Scientist: The target is a DUF1659 domain-containing protein from Treponema, possibly one domain of it: MKNENHKYIIKIIPHGRLDLQGFYTGLVETEKGTIASTTQDAESPQVKVFDGLQAATEEYMYILANAVNITRNDVCFLKKD

The starting design is a 70-residue minibinder: MTKEEAIQAVLNFKYSEEVIKLLYKLVFEKEGDKYSKYISKEEDIEFYKEHKGKYIIPASLLLVVQWLSQ

Predicted starting complex, target first:
């Protein structure tokens, strides 16, 4: 029963700077490469919501493999109701 | 503390530095450092110390939990 209520969203905290944090909306291609896009509105429909542990962790690996400016400790998870 | 207890501590957002150390010991015993580019014990401990009391989990620690849950 603990596994039934696991919706996650991703927060990006560049270099641990909370003033630069944002809620992950997906990867976007730019002329300088693939970047993690964010919004300041946690309720935006563009914020990606992950249903379950596997989905959330697969996206983390995908971000880290593809985004040019993201390191391991820039990425964290919040529980979504 | 058991593996299962430590996993639940992370999933309940109530983990500690000791929980992080145990989970990293267990995943290293299971996989070695095969996926070391995605995880770092030292970075997760630093994240915990900086954000203690907030309900957030570093993504790398959740990945460790995922691997240990398989």
């Amino acid at each position: 029963m603990k596994n039934e209520n696991h919706k996650y969203i991703i927060k990006i905290i560049p270099h641990g700077r909370l003033d630069l944090q944002g809620f992950y909306t997906g990867l976007v291609e730019t002329e300088k490469g693939t970047i993690a896009s964010t919004t300041q509105d946690a309720e935006s429909p563009q914020v990606k919501v992950f249903d379950g542990l596997q989905a959330a962790t697969e996206e983390y690996m995908y971000i880290l493999a593809n985004a040019v400016n993201i390191t391991r400790n820039d990425v964290c998870f919040l529980k979504k109701d | 503390m058991t593996k299962e207890e430590a996993i639940q501590a992370v999933l309940n957002f109530k983990y500690s530095e000791e929980v992080i150390k145990l989970l990293y010991k267990l995943v290293f015993e299971k996989e070695g450092d095969k996926y070391s580019k995605y995880i770092s014990k030292e970075e997760d401990i630093e994240f915990y110390k900086e954000h203690k009391g907030k309900y957030i989990i570093p993504a790398s620690l959740l990945l460790v939990v995922q691997w240990l849950s398989q």

How does it sit?

Colleague: Every structure and change in binding here is computed rather than measured. Binder I57 and A59 form backbone hydrogen bonds with target strand residues F77 and V75. In the binder's fifth helix, L62, L63 and Q66 lie against the target helix carrying L53, T57 and Y60, which binder Y38 also meets. Binder E43 makes a salt bridge with target R72.

Scientist: What does L63->A do?

Colleague: The modelled interaction is about unchanged. Leucine touches target T57, Y60 and M61, while alanine reaches only Y60. Binder L62 also loses target T57, but new contacts, including binder V65 with target L53 and binder W67 with target T57, may compensate. The parent sequence keeps leucine.

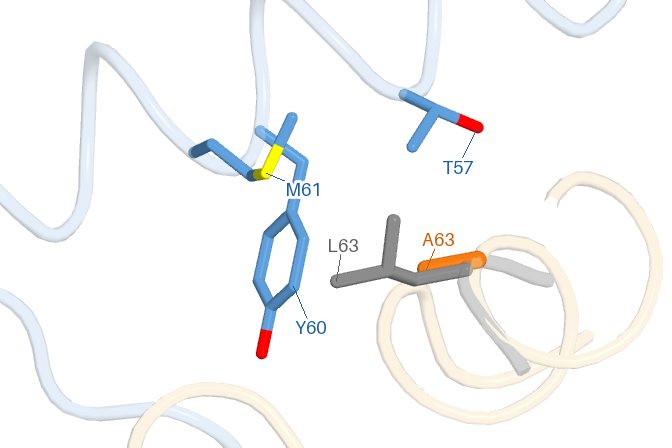
L63->A, with the old side chain gray, the new one orange, and target T57, Y60 and M61 blue. The close-ups each come from a single predicted structure, whose polar contacts are dashed; the description keeps to bonds found in a majority of the models.

Scientist: And E43->L, in the fourth helix?

Colleague: It is expected to hurt greatly. Glutamate pairs with target R72 and rests against N73. The variant cannot be placed reliably, plausibly because leucine offers the arginine no opposite charge.

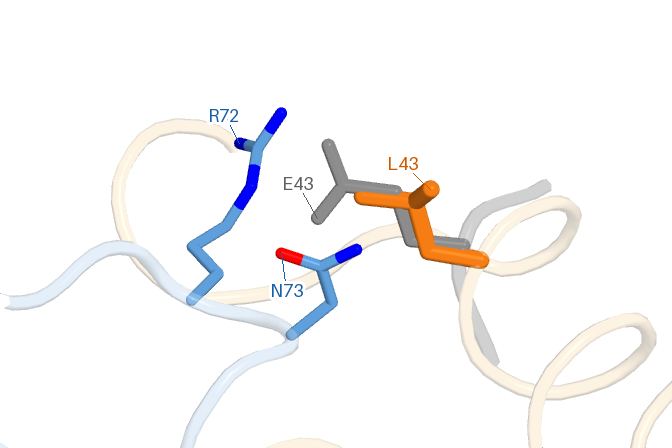
E43->L beside target R72 and N73.

Scientist: What about E50->G, in the same helix?

Colleague: It is roughly level by the score and is not kept. Glutamate only grazes target G16 and glycine makes no lasting contact, so there seems little to lose.

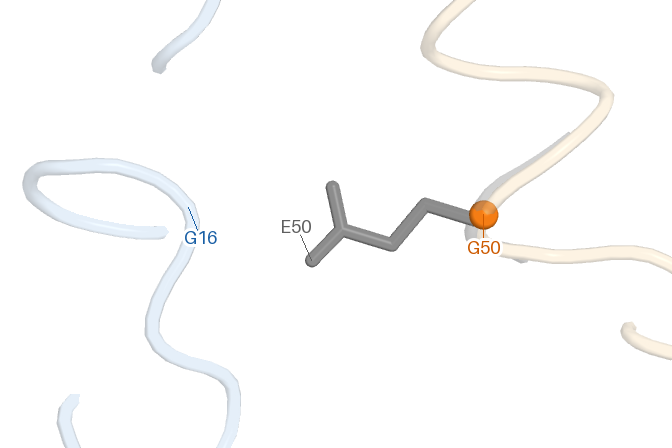
E50->G beside target G16.

Scientist: How does L62->R + Q66->L fare?

Colleague: The modelled interaction gets weaker. Arginine keeps target L53, T57 and F77 but loses Y8. Glutamine lies against target L53, Q54 and T57, whereas its replacement just brushes T57. Either a charge in a largely hydrophobic patch or the thinner packing could be responsible.

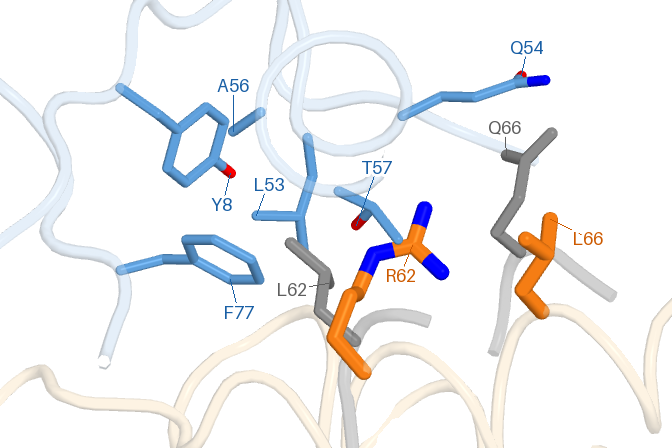
L62->R + Q66->L with target Y8, L53, Q54, T57 and F77.

Scientist: And K37->I + E50->D?

Colleague: That variant is far inferior by the score, with no dependable bound arrangement. Binder K37, in the third helix, hydrogen-bonds to target R72 through its backbone, which isoleucine could also do, and binder E50 hardly engages the target. These contacts don't explain the loss.

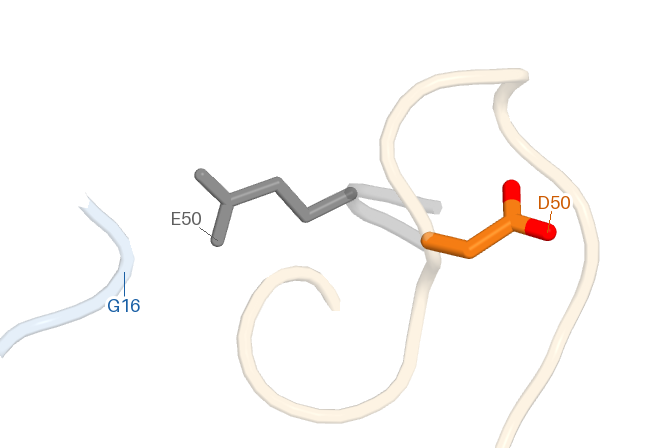
E50->D near target G16, overlaid on the parent's pose.

Scientist: What happens with A59->L?

Colleague: The modelled interaction gets much weaker, and the binder's placement becomes uncertain. This fifth-helix alanine nestles against target Y60, V75 and F77 while its backbone bonds to V75. A bulkier side chain probably cannot fit without pushing the backbones apart.

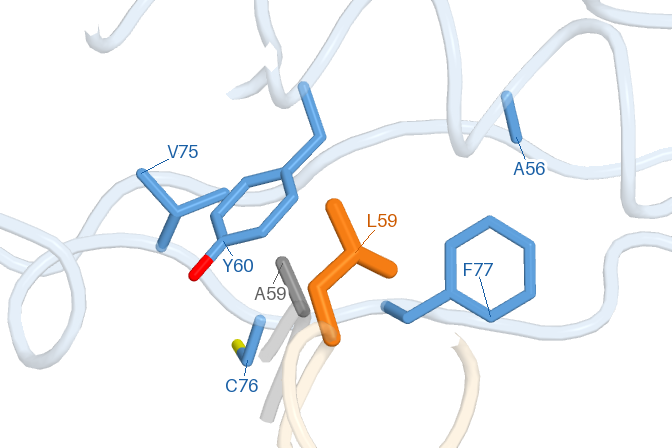
A59->L among target Y60, V75 and F77.

Scientist: And Q8->R + P58->A?

Colleague: The pair is expected to hurt badly, and no reliable complex emerges. Binder Q8, in the first helix, has no stable target contact, and loop residue P58 skims target V75 and C76. Proline's rigid ring may hold its two hydrogen-bonding neighbours in position, but neither substitution is tested alone.

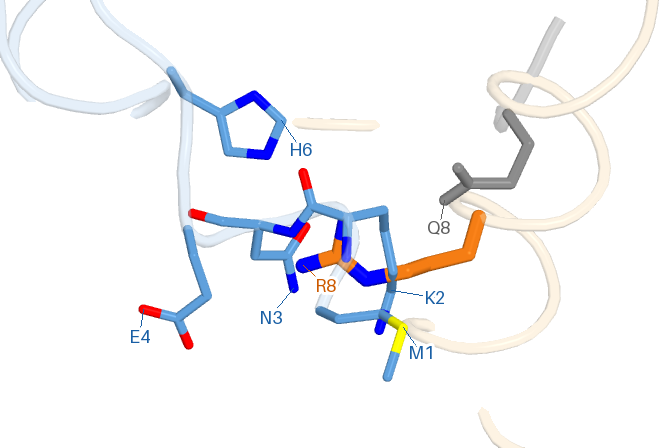
Q8->R near target K2, N3 and E4, overlaid on the parent's pose.

Scientist: What about A59->L + L63->E?

Colleague: It is greatly inferior by the score, with no trustworthy placement. Glutamate would bring a charge to where leucine meets target T57, Y60 and M61. However, A59->L causes a large loss by itself, so glutamate's share is unknown.

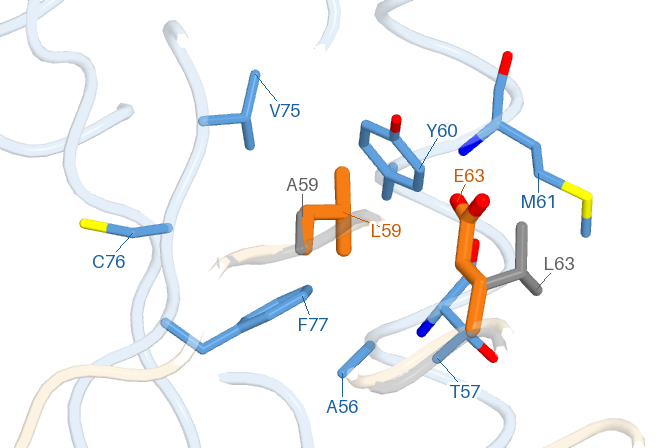
A59->L + L63->E with target T57, Y60, M61 and V75, overlaid on the parent's pose.

Scientist: And A59->L + L62->S?

Colleague: Again the modelled interaction gets far weaker and the pose is unresolved. Small, polar serine would give up leucine's packing against target Y8, L53, T57 and F77, though crowding at binder position 59 could be explanation enough.

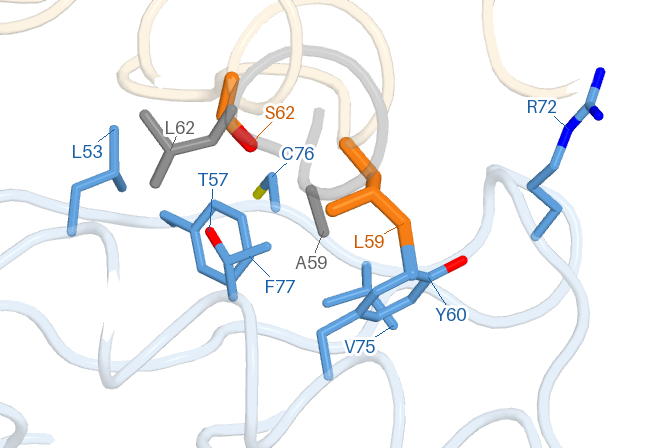
A59->L + L62->S with target L53, Y60, V75 and F77.

Scientist: What does S40->W + E43->R do?

Colleague: It is expected to hurt. Loop residue S40 scarcely reaches target R72, while tryptophan lies against both R72 and N73. Binder S36 and I39 also gain backbone hydrogen bonds to target R72. But the new arginine, though still touching target N73, replaces the salt bridge with a like charge, which may outweigh those gains.

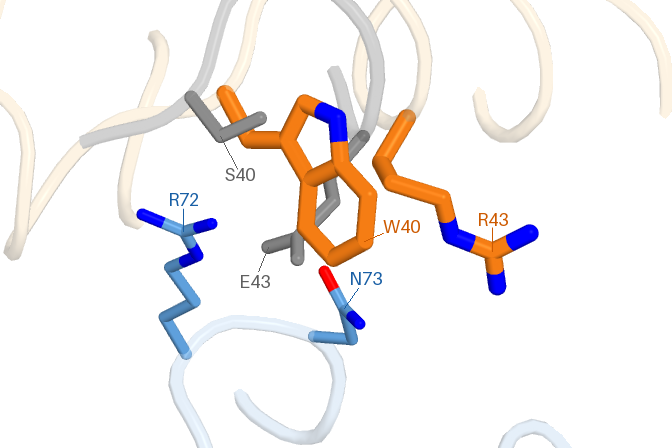
S40->W + E43->R beside target R72 and N73.

Scientist: And I57->L, in the loop before the fifth helix?

Colleague: It is expected to make little difference, so isoleucine stays. The hydrogen bond to target F77 persists, as suits a bond between backbones. Binder L11 gains a backbone hydrogen bond to target K79, without evident benefit.

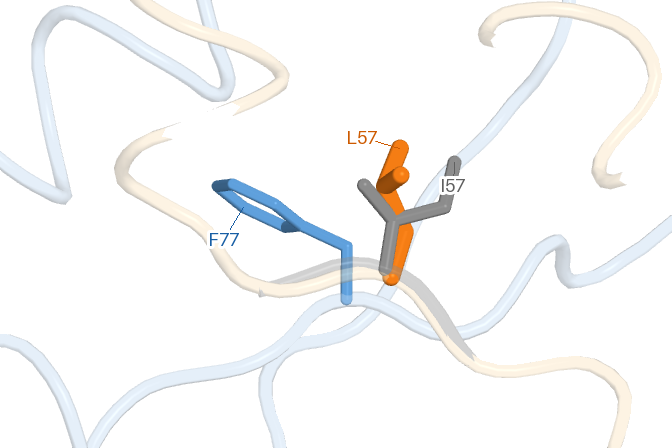
I57->L beside target F77.

Scientist: How about S40->R + F47->R?

Colleague: The modelled interaction gets much weaker, leaving no convincing pose. Binder F47, in the fourth helix, covers target C76, and binder S40 sits by target R72. Losing the aromatic packing or adding positive charge near that arginine could each matter.

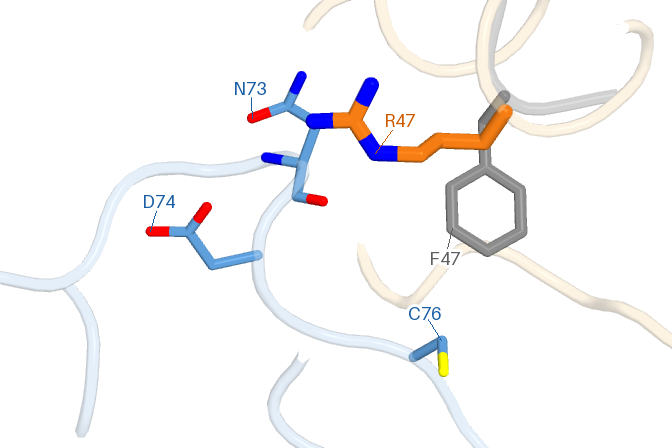
F47->R near target N73, D74 and C76, overlaid on the parent's pose.

Scientist: And L62->M?

Colleague: The modelled interaction gets stronger, and this variant becomes the parent sequence. Methionine keeps target Y8, L53 and F77, although both it and binder Q66 lose target T57. Binder L11 gains the backbone bond to target K79. A flexible, unbranched side chain may fit this hydrophobic patch better than leucine, without the charge that arginine brings.

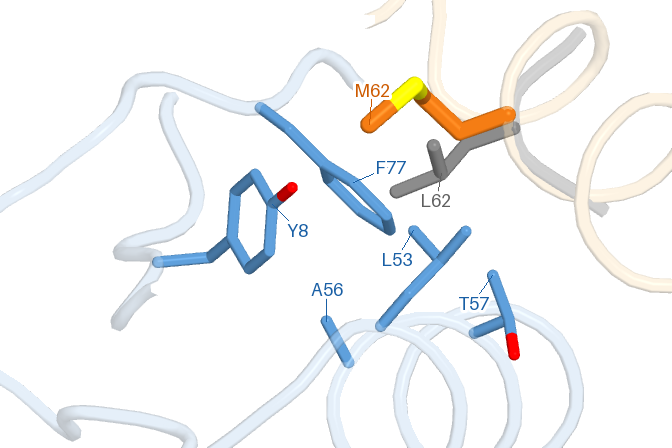
L62->M among target Y8, L53, T57 and F77.

Scientist: What about N12->L, in the first helix?

Colleague: By the score it is far inferior to the new parent sequence. Asparagine lightly touches target K79, and leucine holds no steady contact. Binder L11 loses target N3, and binder Q66 loses target Q54. These small changes don't readily explain so large a drop.

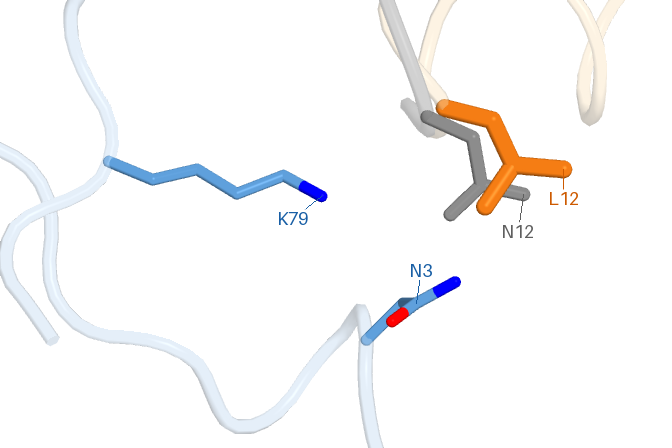
N12->L near target N3 and K79.

Scientist: And I57->V?

Colleague: It is expected to help, and joins L62->M in the parent sequence. The backbone bond to target F77 remains, and binder F13 gains packing against target Y8, F77 and L78. Some contacts go, including binder M62 with target Y8 and binder E43 with target N73. Since leucine changes little here, valine's smaller size may be what lets the neighbouring residues settle.

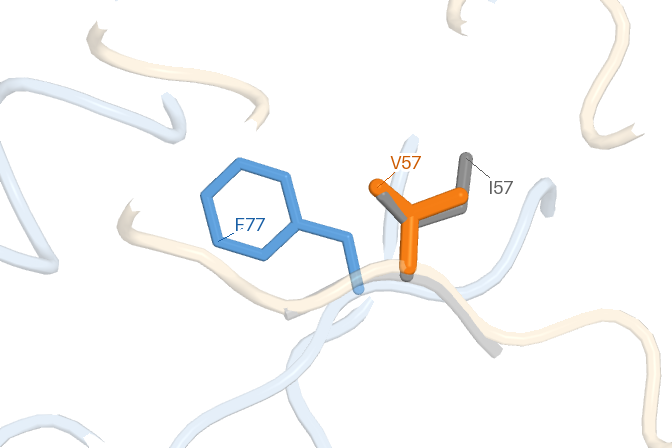
I57->V beside target F77.

Scientist: How does Y55->G + W67->L fare?

Colleague: It is superior by the score, and both substitutions enter the parent sequence. The loop tyrosine grazes target F77, L78 and K79, and glycine still brushes the first two. Binder position 67, in the fifth helix, has no stable target contact before or after. Elsewhere, binder Y35 gains target M61 and binder V65 gains target L53, suggesting an indirect effect that cannot be assigned to either substitution.

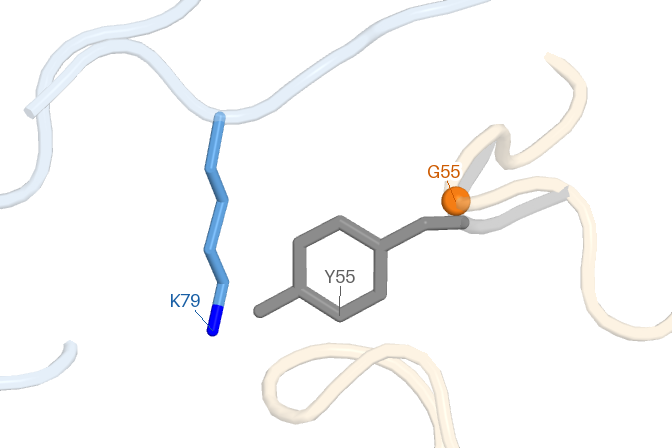
Y55->G near target K79.

Scientist: And A59->S + V65->W?

Colleague: The modelled interaction gets far weaker, so neither is kept. Serine retains alanine's contacts and adds a hydrogen bond to the backbone of target V75, while tryptophan, like valine, meets target L53. Yet binder Y35, L63 and Q66 lose their packing against target M61, Y60 and L53 respectively, although Q66 gains a hydrogen bond to target T57. Extra bulk at either position may shift the fifth helix.

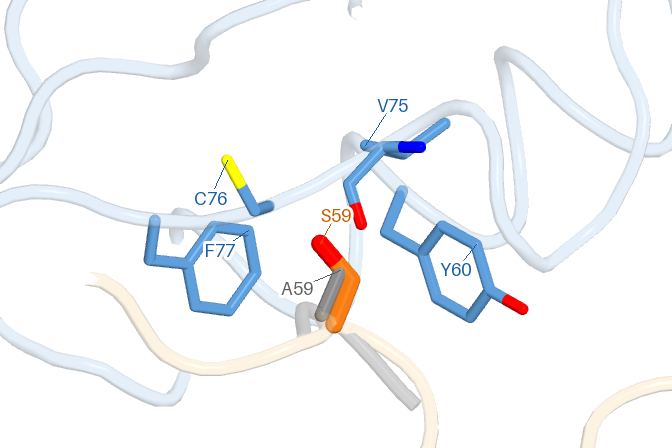
A59->S among target Y60, V75, C76 and F77.

Scientist: Which design comes out best overall?

Colleague: The one carrying Y55->G + I57->V + L62->M + W67->L. It is far superior to the start by the score, and its interface is predicted with confidence: MTKEEAIQAVLNFKYSEEVIKLLYKLVFEKEGDKYSKYISKEEDIEFYKEHKGKGIVPASLMLVVQLLSQ

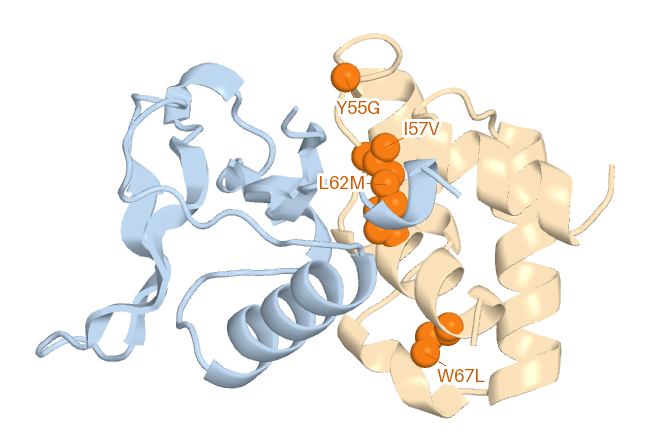
The final complex, with the target pale blue, the binder pale orange and side chains that differ from the start as orange spheres.

Scientist: So what does this target want from a binder?

Colleague: The predictions favor backbone pairing from binder positions 57 and 59 to target F77 and V75, with compact side chains: valine at 57 and alanine at 59. They also favor methionine at binder position 62, against target L53 and F77, and glutamate at 43, opposite target R72. Around these, the best design keeps aromatic packing, with binder F13 against target Y8 and F77 to K79, binder F47 against target I13 and C76, and binder Y35 and Y38 against target M61. Binder G55 and L67 are favored as a pair, while position 63 tolerates alanine and 50 tolerates glycine in the starting design.

The clearest things to avoid are leucine at binder positions 12, 43 and 59. Paired substitutions suggest, less firmly, keeping binder P58, keeping charge out of the patch at 62, and adding no positive charge near target R72. An extra hydrogen bond or contact is not expected to help if it comes at the cost of the salt bridge or the surrounding packing.